Substitutions in a nanobody directed at Csm2

Target, the CRISPR system Cms protein Csm2 from Bacillota: MDMKDAKKVVESLNTNKWGNIMLSTNQIRKFLAGVNGIHNRILAYQGAGKMEGDKLPQDIVDEIQYVKIKLIYQSGREKEVKSFMEKADIERIMDDIGDSKKKFIAFNRYIEAIVAYHKYKGGN

Starting nanobody: EVQLVESGGGLVQAGGSLRLFCAASGFLLSDGFTAWLRQAPGKRREWVALIMIDLSALYADSVKDRFTISRDNAKNTVSLQMNSLKPEDTAIYFCARDTGSGRFLWGQGTQVTVSS

Computed backbone of the complex, before any changes:
Amino acid sequence: MDMKDAKKVVESLNTNKWGNIMLSTNQIRKFLAGVNGIHNRILAYQGAGKMEGDKLPQDIVDEIQYVKIKLIYQSGREKEVKSFMEKADIERIMDDIGDSKKKFIAFNRYIEAIVAYHKYKGGN
Amino acid sequence: EVQLVESGGGLVQAGGSLRLFCAASGFLLSDGFTAWLRQAPGKRREWVALIMIDLSALYADSVKDRFTISRDNAKNTVSLQMNSLKPEDTAIYFCARDTGSGRFLWGQGTQVTVSS
């Protein structure tokens, strides 16, 4: 997953009859905050010398699962969130992170790229 | 004190059924969503089903049409009816309650073993 994958995801999102992307970042705001919060906690663990190599602590692994399940919950309530989750392949990619710091950081970059392309295309 | 307690696990033959229960004390399950997750030996914990405040439910593809989650507000329990059980359903089953604090509250788990 990389910048060109993020562009393809945004280009695949549903649009209204005026061509505007129907998904707003507000609909996934808690998910975005959750991912960012995990990233900040990884940085804090690294700065405190509490991280050994590429392995994420169990509380971080549990928080990744929590953030995923919260998005699943939201997808049951909002069809554009469901469409986003399917098109961005979020469940599979998040499951593949496991306890790998490198995989989480790649995932965080992918999410950031999706948000950036969404904004570039005039999404809100 | 606040806790979740799972029950109803056991040994069952393939094709059989079990019903799991998750009882909450110290808070109401009706005030948030509740999920069932499971962990098979040597595998990561995976979500199975969740029930929303309004009683609507979502299921993982692997259990869809075989498992049913429901909530009994009077008893303050969530249950998981598991039908057409397969050996790959063998796992420790956990209930988890969203607390809104960035973490789940977990129960201790209940073992389900499905023999071939």
């Amino acid at each position: 997953m990389d910048m060109k994958d993020a562009k393809k995801v945004v280009e695949s999102l549903n649009t209204n009859k005026w061509g505007n992307i129907m998904l707003s970042t507000n609909q996934i705001r808690k998910f975005l905050a959750g991912v960012n919060g995990i990233h900040n906690r990884i940085l804090a663990y690294q700065g405190a010398g509490k991280m050994e190599g590429d392995k994420l602590p169990q509380d971080i692994v549990d928080e990744i699962q929590y953030v995923k399940i919260k998005l699943i919950y939201q997808s049951g309530r909002e069809k554009e969130v469901k469409s986003f989750m399917e098109k961005a392949d979020i469940e599979r990619i998040m499951d593949d992170i496991g306890d790998s710091k490198k995989k989480f950081i790649a995932f965080n970059r992918y999410i950031e790229a999706i948000v950036a392309y969404h904004k570039y295309k005039g999404g809100n | 004190e606040v806790q979740l307690v799972e029950s109803g696990g056991g040994l069952v033959q393939a094709g059989g059924s079990l019903r799991l229960f998750c009882a909450a004390s110290g808070f109401l399950l009706s005030d948030g969503f509740t999920a069932w997750l499971r962990q098979a030996p040597g595998k990561r914990r995976e979500w199975v089903a969740l029930i929303m405040i309004d009683l609507s439910a979502l299921y993982a593809d692997s259990v869809k049409d075989r498992f049913t989650i429901s909530r009994d507000n009077a008893k303050n329990t969530v249950s998981l009816q598991m039908n057409s059980l397969k050996p790959e359903d063998t796992a420790i089953y956990f209930c988890a309650r969203d607390t809104g604090s960035g973490r789940f509250l977990w129960g201790q788990g209940t073992q389900v073993t499905v023999s071939s």

The modelled site was a largely helical surface. Binder Phe33, Leu37, Trp47, Leu50, Met52, Leu58 and Phe104 covered a stretch including target Tyr66, Ile69, Ile72 and Tyr73. Binder Asp98 and Arg44 formed salt bridges with target Lys70 and Asp99, respectively.

All structures and binding effects here were computed, not measured. Numbering is sequential along each chain, not by an antibody scheme. Substitutions were always in the binder, and the parent sequence means the best design at that point.

1. Leu50 to Thr and Arg103 to Lys. Leu50, in CDR2, had packed against target Tyr73, while Arg103, in CDR3, had grazed target Tyr66. Predicted binding was judged far worse than that of the parent sequence. No reliable pose emerged. The smaller, polar threonine may have covered the ring poorly, but neither substitution was tested alone.

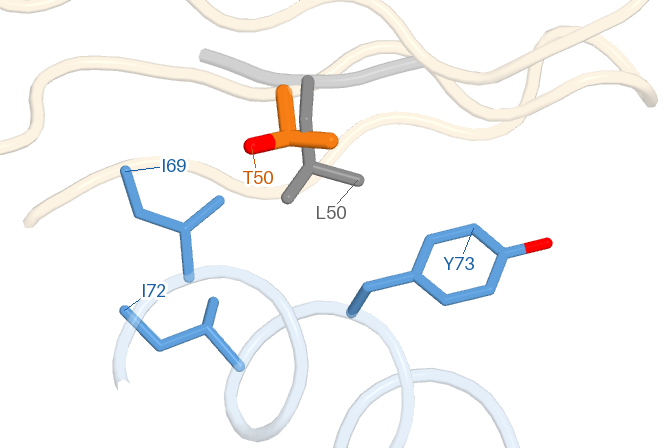
Leu50 to Thr near target Ile69, Ile72 and Tyr73, with the old side chain gray, the new one orange and target residues blue. Throughout, dashed lines are the polar contacts of just the one model drawn; the description keeps to bonds found in a majority of the models.

2. Phe33 to Met and Phe104 to Tyr. Phe33, in CDR1, had rested on target Ile69, Lys70 and Tyr73, and Phe104, in CDR3, on target Tyr66 and Ile69. The mutant showed a large predicted loss of affinity. It could not be placed confidently, leaving open whether the lost ring or the added hydroxyl mattered.

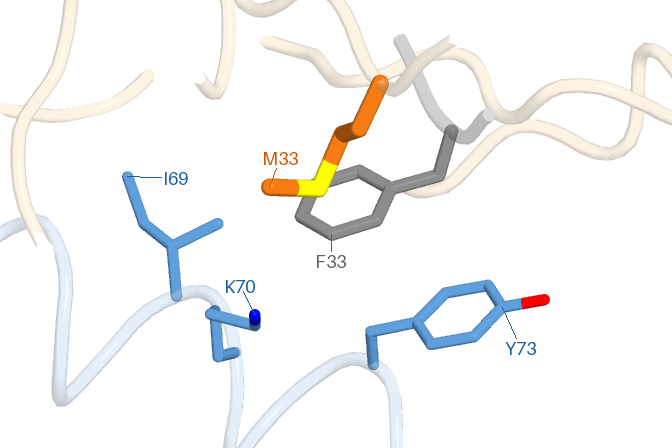
Phe33 to Met near target Ile69, Lys70 and Tyr73.

3. Arg103 to Tyr and Phe104 to Ile. These neighbours had both met target Tyr66, Arg103 only faintly. Carrying both substitutions, the nanobody was predicted to be a much weaker binder. Its pose was uncertain. Branched isoleucine may have fitted poorly in place of a flat ring, though the tyrosine could also have contributed.

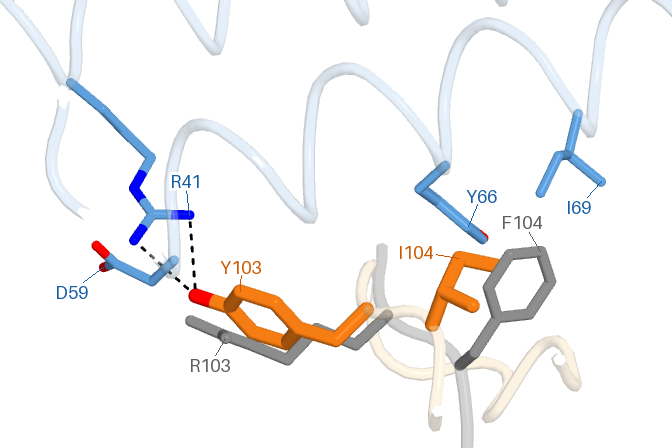
Arg103 to Tyr and Phe104 to Ile, with target Arg41, Asp59, Tyr66 and Ile69.

4. Met52 to Gln and Phe104 to Leu. Met52, in CDR2, had lain against target Tyr73 and Gly76, and Phe104 against target Tyr66 and Ile69. The computed verdict was detrimental. Each new residue kept only its tyrosine contact, and binder Leu37 lost target Gln65. Thinner packing was a plausible cause.

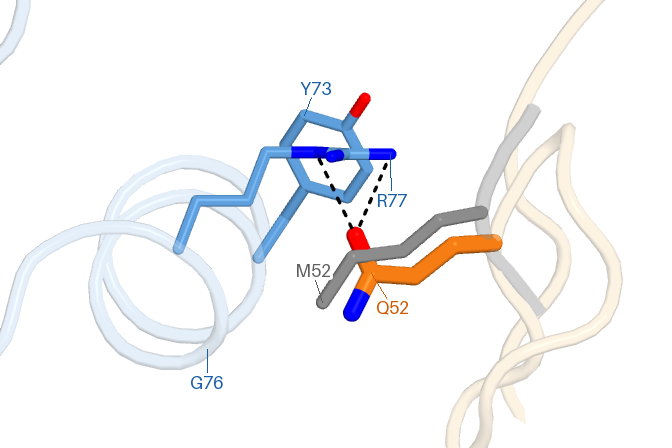
Met52 to Gln near target Tyr73, Gly76 and Arg77.

5. Phe33 to Ser and Arg103 to Thr. Phe33 had covered target Ile69, Lys70 and Tyr73, and Arg103 had brushed target Tyr66. This mutant was expected to bind far less avidly than the parent sequence. Both side chains became shorter, but without a dependable pose the cause stayed unresolved.

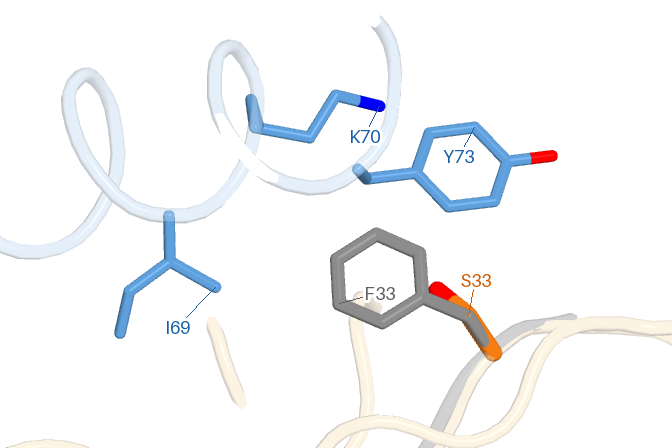
Phe33 to Ser laid onto the parent's pose, with target Ile69, Lys70 and Tyr73.

6. Phe33 to Lys. This replaced the ring on target Ile69, Lys70 and Tyr73 with a flexible, charged chain. It was predicted to enhance affinity, and the mutant became the parent sequence. Lys33 only skimmed target Tyr66, but the pose shifted. Binder Arg45 traded its backbone hydrogen bond to target Gln65 for a salt bridge with target Asp62. Binder Leu50 reached target Tyr66, binder Ser56 hydrogen-bonded to target Tyr73, and binder Leu37 lost its packing. The gain probably came from this rearrangement.

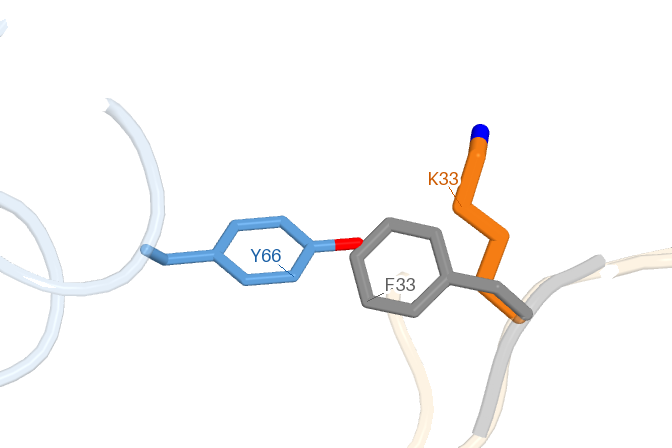
Phe33 to Lys near target Tyr66, with the earlier binder laid onto the mutant's pose.

7. Phe104 to Leu. In the shifted pose, Phe104 had packed on target Tyr66. Modelled binding was judged worse. Leucine kept that contact and binder Arg103 gained one with target Arg41, so the contacts did not explain the decline.

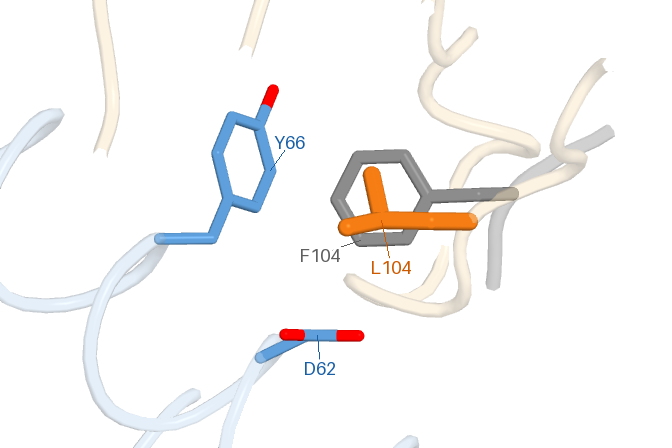
Phe104 to Leu near target Asp62 and Tyr66.

8. Asp54 to Glu and Asp98 to Val. Asp54, in CDR2, had lightly touched target Tyr73 and Arg77. Asp98, in CDR3, had packed against target Tyr66 and hydrogen-bonded to it. Predicted affinity fell steeply, and no trustworthy pose was found. Valine's side chain cannot form that bond, a likely cost, although the glutamate's share was unknown.

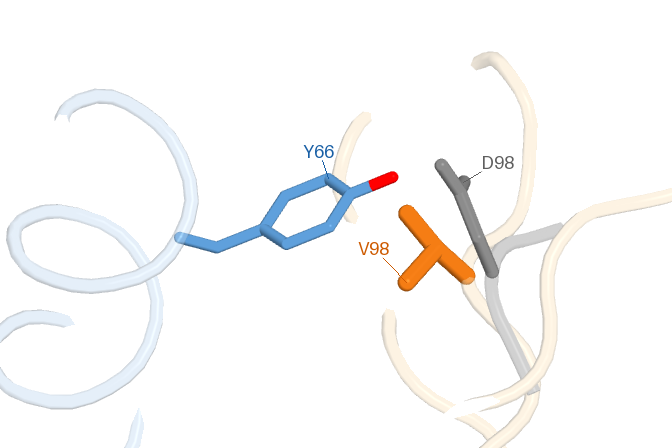
Asp98 to Val near target Tyr66.

9. Ile53 to Glu and Ser101 to Leu. Neither Ile53, in CDR2, nor Ser101, in CDR3, had touched the target steadily. With both substitutions, the nanobody was predicted to be a stronger binder, and it became the parent sequence. Glu53 still made no steady contact, while Leu101 formed a backbone hydrogen bond to target Arg41. The loop may have settled differently, but neither substitution could be credited alone.

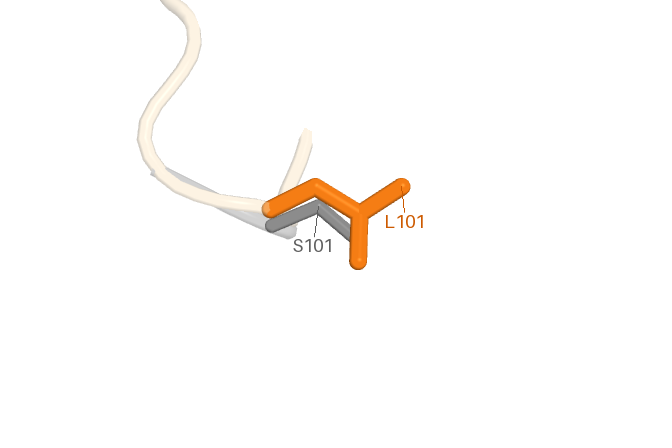
Ser101 to Leu, with no target residue close enough to draw.

10. Leu58 to Trp. Leu58, in CDR2, had leaned on target Tyr73. The computed verdict was beneficial, and the substitution was carried forward. Trp58 packed on target Ile69 instead, and binder Trp47 gained contact with target Asp62. The broad indole probably covered the nonpolar surface better.

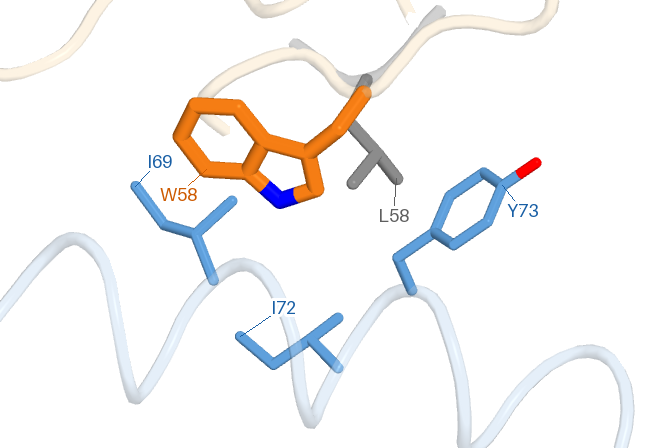
Leu58 to Trp near target Ile69, Ile72 and Tyr73.

11. Phe104 to Pro. The phenyl ring had sat against target Tyr66. The mutant was expected to bind much less avidly than the parent sequence. It had no convincing pose. Proline removes the aromatic surface and constrains the backbone, which may have distorted CDR3.

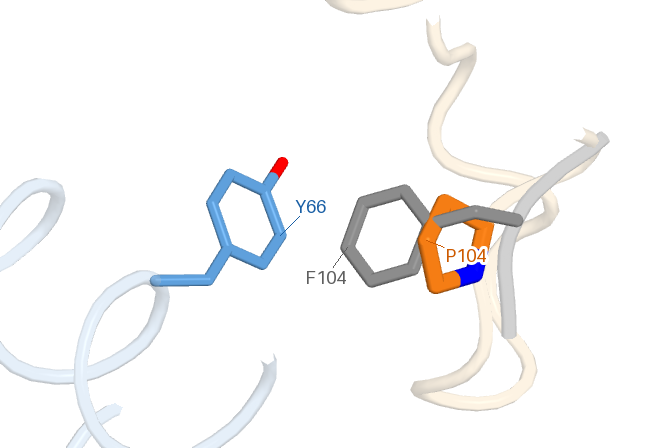
Phe104 to Pro near target Tyr66.

12. Ser56 to Arg and Phe104 to Ile. Ser56, in CDR2, had touched and hydrogen-bonded to target Tyr73, while Phe104 had met target Tyr66. The pair was predicted to reduce affinity sharply. No pose was secure. Arginine might have been repelled by target Arg77, and isoleucine was again suspect, but neither was isolated.

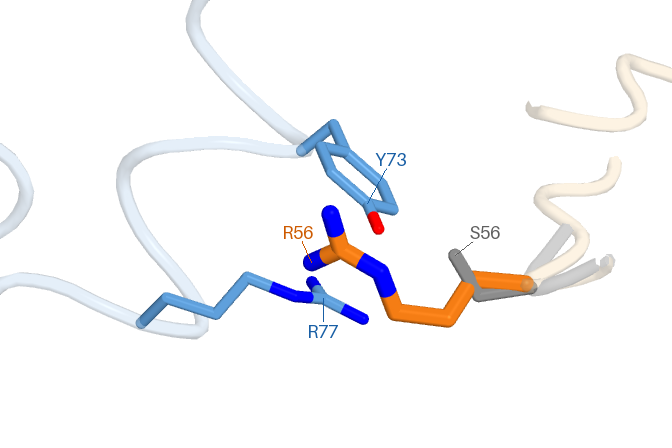
Ser56 to Arg laid onto the parent's pose, with target Tyr73 and Arg77.

13. Phe104 to Leu, now in the parent sequence containing Glu53, Trp58 and Leu101. Phe104 had still packed on target Tyr66. Predicted binding was judged about equivalent, and the parent was retained. Leu104 only grazed the tyrosine, and binder Trp47 lost target Asp62. The contrast with mutant 7 suggested that leucine's cost depended on the surrounding sequence.

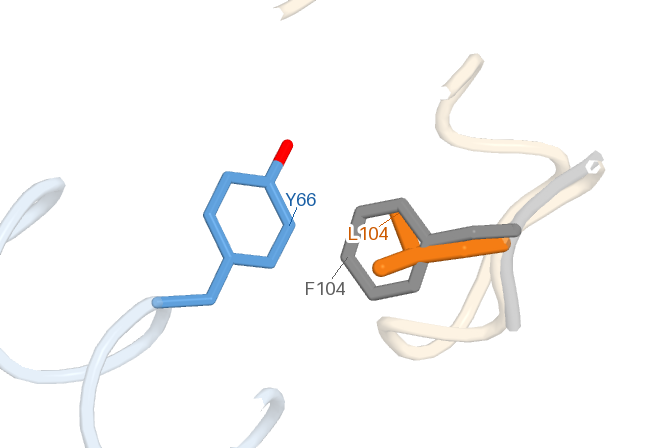
Phe104 to Leu near target Tyr66.

14. Asp98 to Leu and Phe104 to Leu. Both old residues had packed on target Tyr66, Asp98 adding a hydrogen bond. The mutant showed a large predicted affinity loss. Leu98 kept the packing without the bond, and Leu104 barely reached target Asp62. Binder Trp47, Leu50 and Gly102 lost contacts, and binder Asp61 approached the like-charged target Glu91. Since Leu104 alone had been tolerated in this parent, losing Asp98 was the likelier cause.

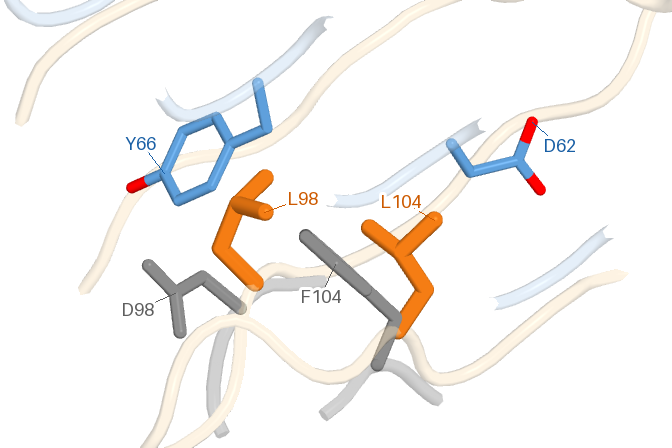
Asp98 to Leu and Phe104 to Leu near target Asp62 and Tyr66.

15. Met52 to Leu and Ser56 to Gly. Both had contacted target Tyr73, Ser56 also through a hydrogen bond. Carrying these substitutions, the nanobody was predicted to bind much like the parent sequence, which was kept. Leu52 preserved the packing, whereas Gly56 scarcely touched the ring. The serine's bond therefore seemed dispensable, at least alongside Leu52.

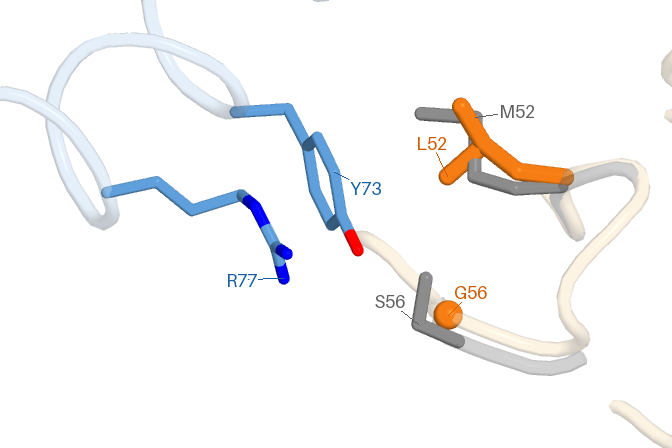
Met52 to Leu and Ser56 to Gly near target Tyr73 and Arg77.

16. Asp98 to Phe. The aspartate had supplied both packing and a hydrogen bond to target Tyr66. The computed verdict was strongly detrimental. Phe98 offered only packing, and binder Trp47 moved from target Asp62 to Gln65. As with valine and leucine, a nonpolar side chain apparently could not replace the carboxylate.

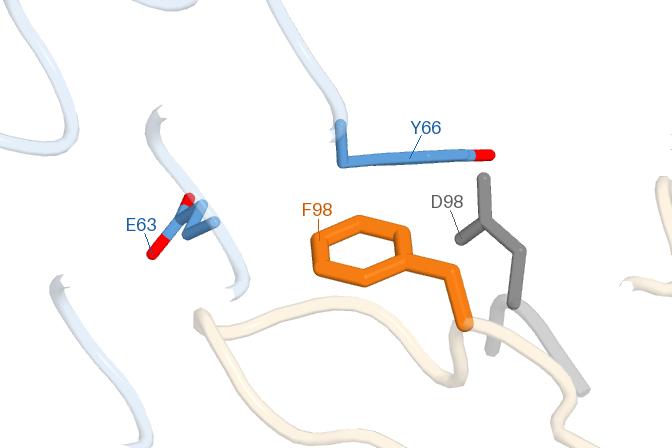
Asp98 to Phe near target Glu63 and Tyr66.

17. Leu50 to Trp. Leu50 had rested against target Tyr66. This mutant was expected to bind far less avidly. Yet Trp50 hydrogen-bonded to that tyrosine and packed on target Tyr66, Ile69, Lys70 and Tyr73. These contacts did not account for the loss, though the bulky ring may have crowded the interface.

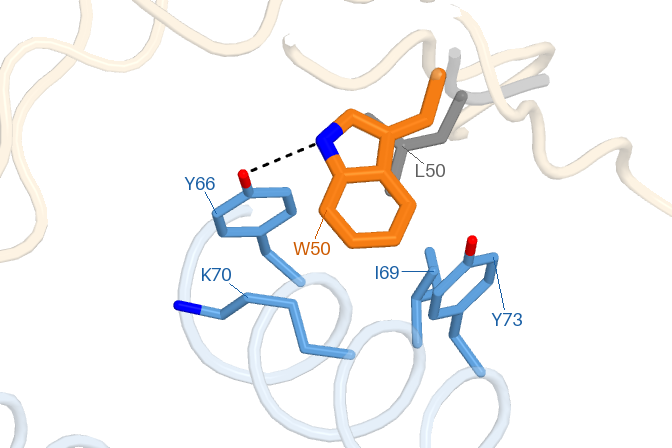
Leu50 to Trp near target Tyr66, Ile69, Lys70 and Tyr73.

18. Ser56 to Tyr and Gly102 to Pro. Ser56 had packed and hydrogen-bonded at target Tyr73, and Gly102, in CDR3, had made a backbone hydrogen bond to target Arg41. The pair was predicted to enhance affinity and was kept. Both bonds disappeared and Pro102 made no steady contact, but Tyr56 packed on target Tyr73 and Arg77. Binder Lys33 reached target Lys70, binder Leu50 reached target Ile69, and binder Trp47 exchanged packing on target Asp62 for Gln65. Broader packing, a stiffer loop or both could have helped.

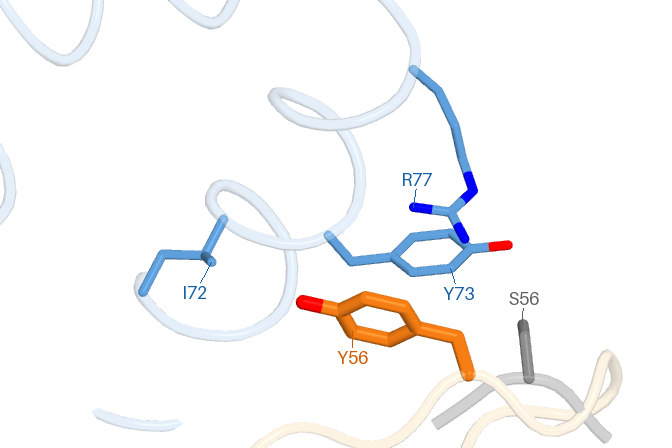
Ser56 to Tyr near target Ile72, Tyr73 and Arg77.

Mutant 18 was the best design overall, with a confident modelled interface and far better predicted binding than the start. It carried Lys33, Glu53, Tyr56, Trp58, Leu101 and Pro102.

Final sequence: EVQLVESGGGLVQAGGSLRLFCAASGFLLSDGKTAWLRQAPGKRREWVALIMEDLYAWYADSVKDRFTISRDNAKNTVSLQMNSLKPEDTAIYFCARDTGLPRFLWGQGTQVTVSS

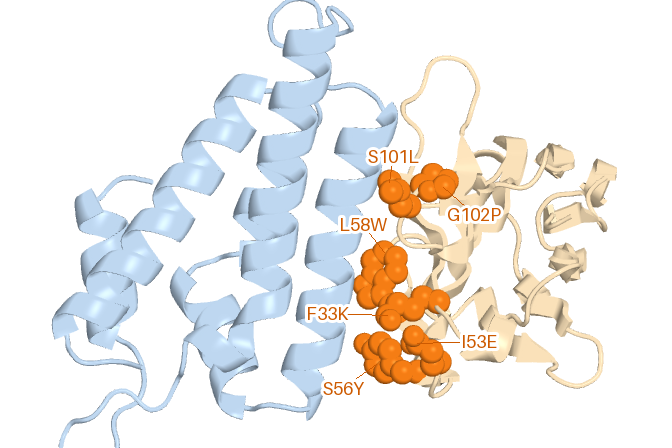
The final complex, with the target pale blue, the binder pale orange and side chains differing from the start as orange spheres.

For this target, the predictions favored nonpolar and aromatic cover over Tyr66, Ile69, Ile72 and Tyr73, supplied by binder Trp47, Leu50, Met52, Tyr56, Trp58 and Phe104. Target Tyr66 also appeared to need a hydrogen-bonding partner, binder Asp98. Complementary charges bordered this patch in the final model, where binder Arg44, Arg45, Arg103 and Asp54 paired with target Asp99, Asp62, Glu63 and Arg77, respectively, although no mutant isolated these bridges. Lysine was preferred to phenylalanine at binder position 33, probably through its effect on the pose.

The predictions argued against nonpolar residues at binder position 98, tryptophan at 50 and proline at 104, where even leucine was at best neutral. Added bulk helped at 58 but hurt at 50, so more contacts alone did not ensure better predicted binding.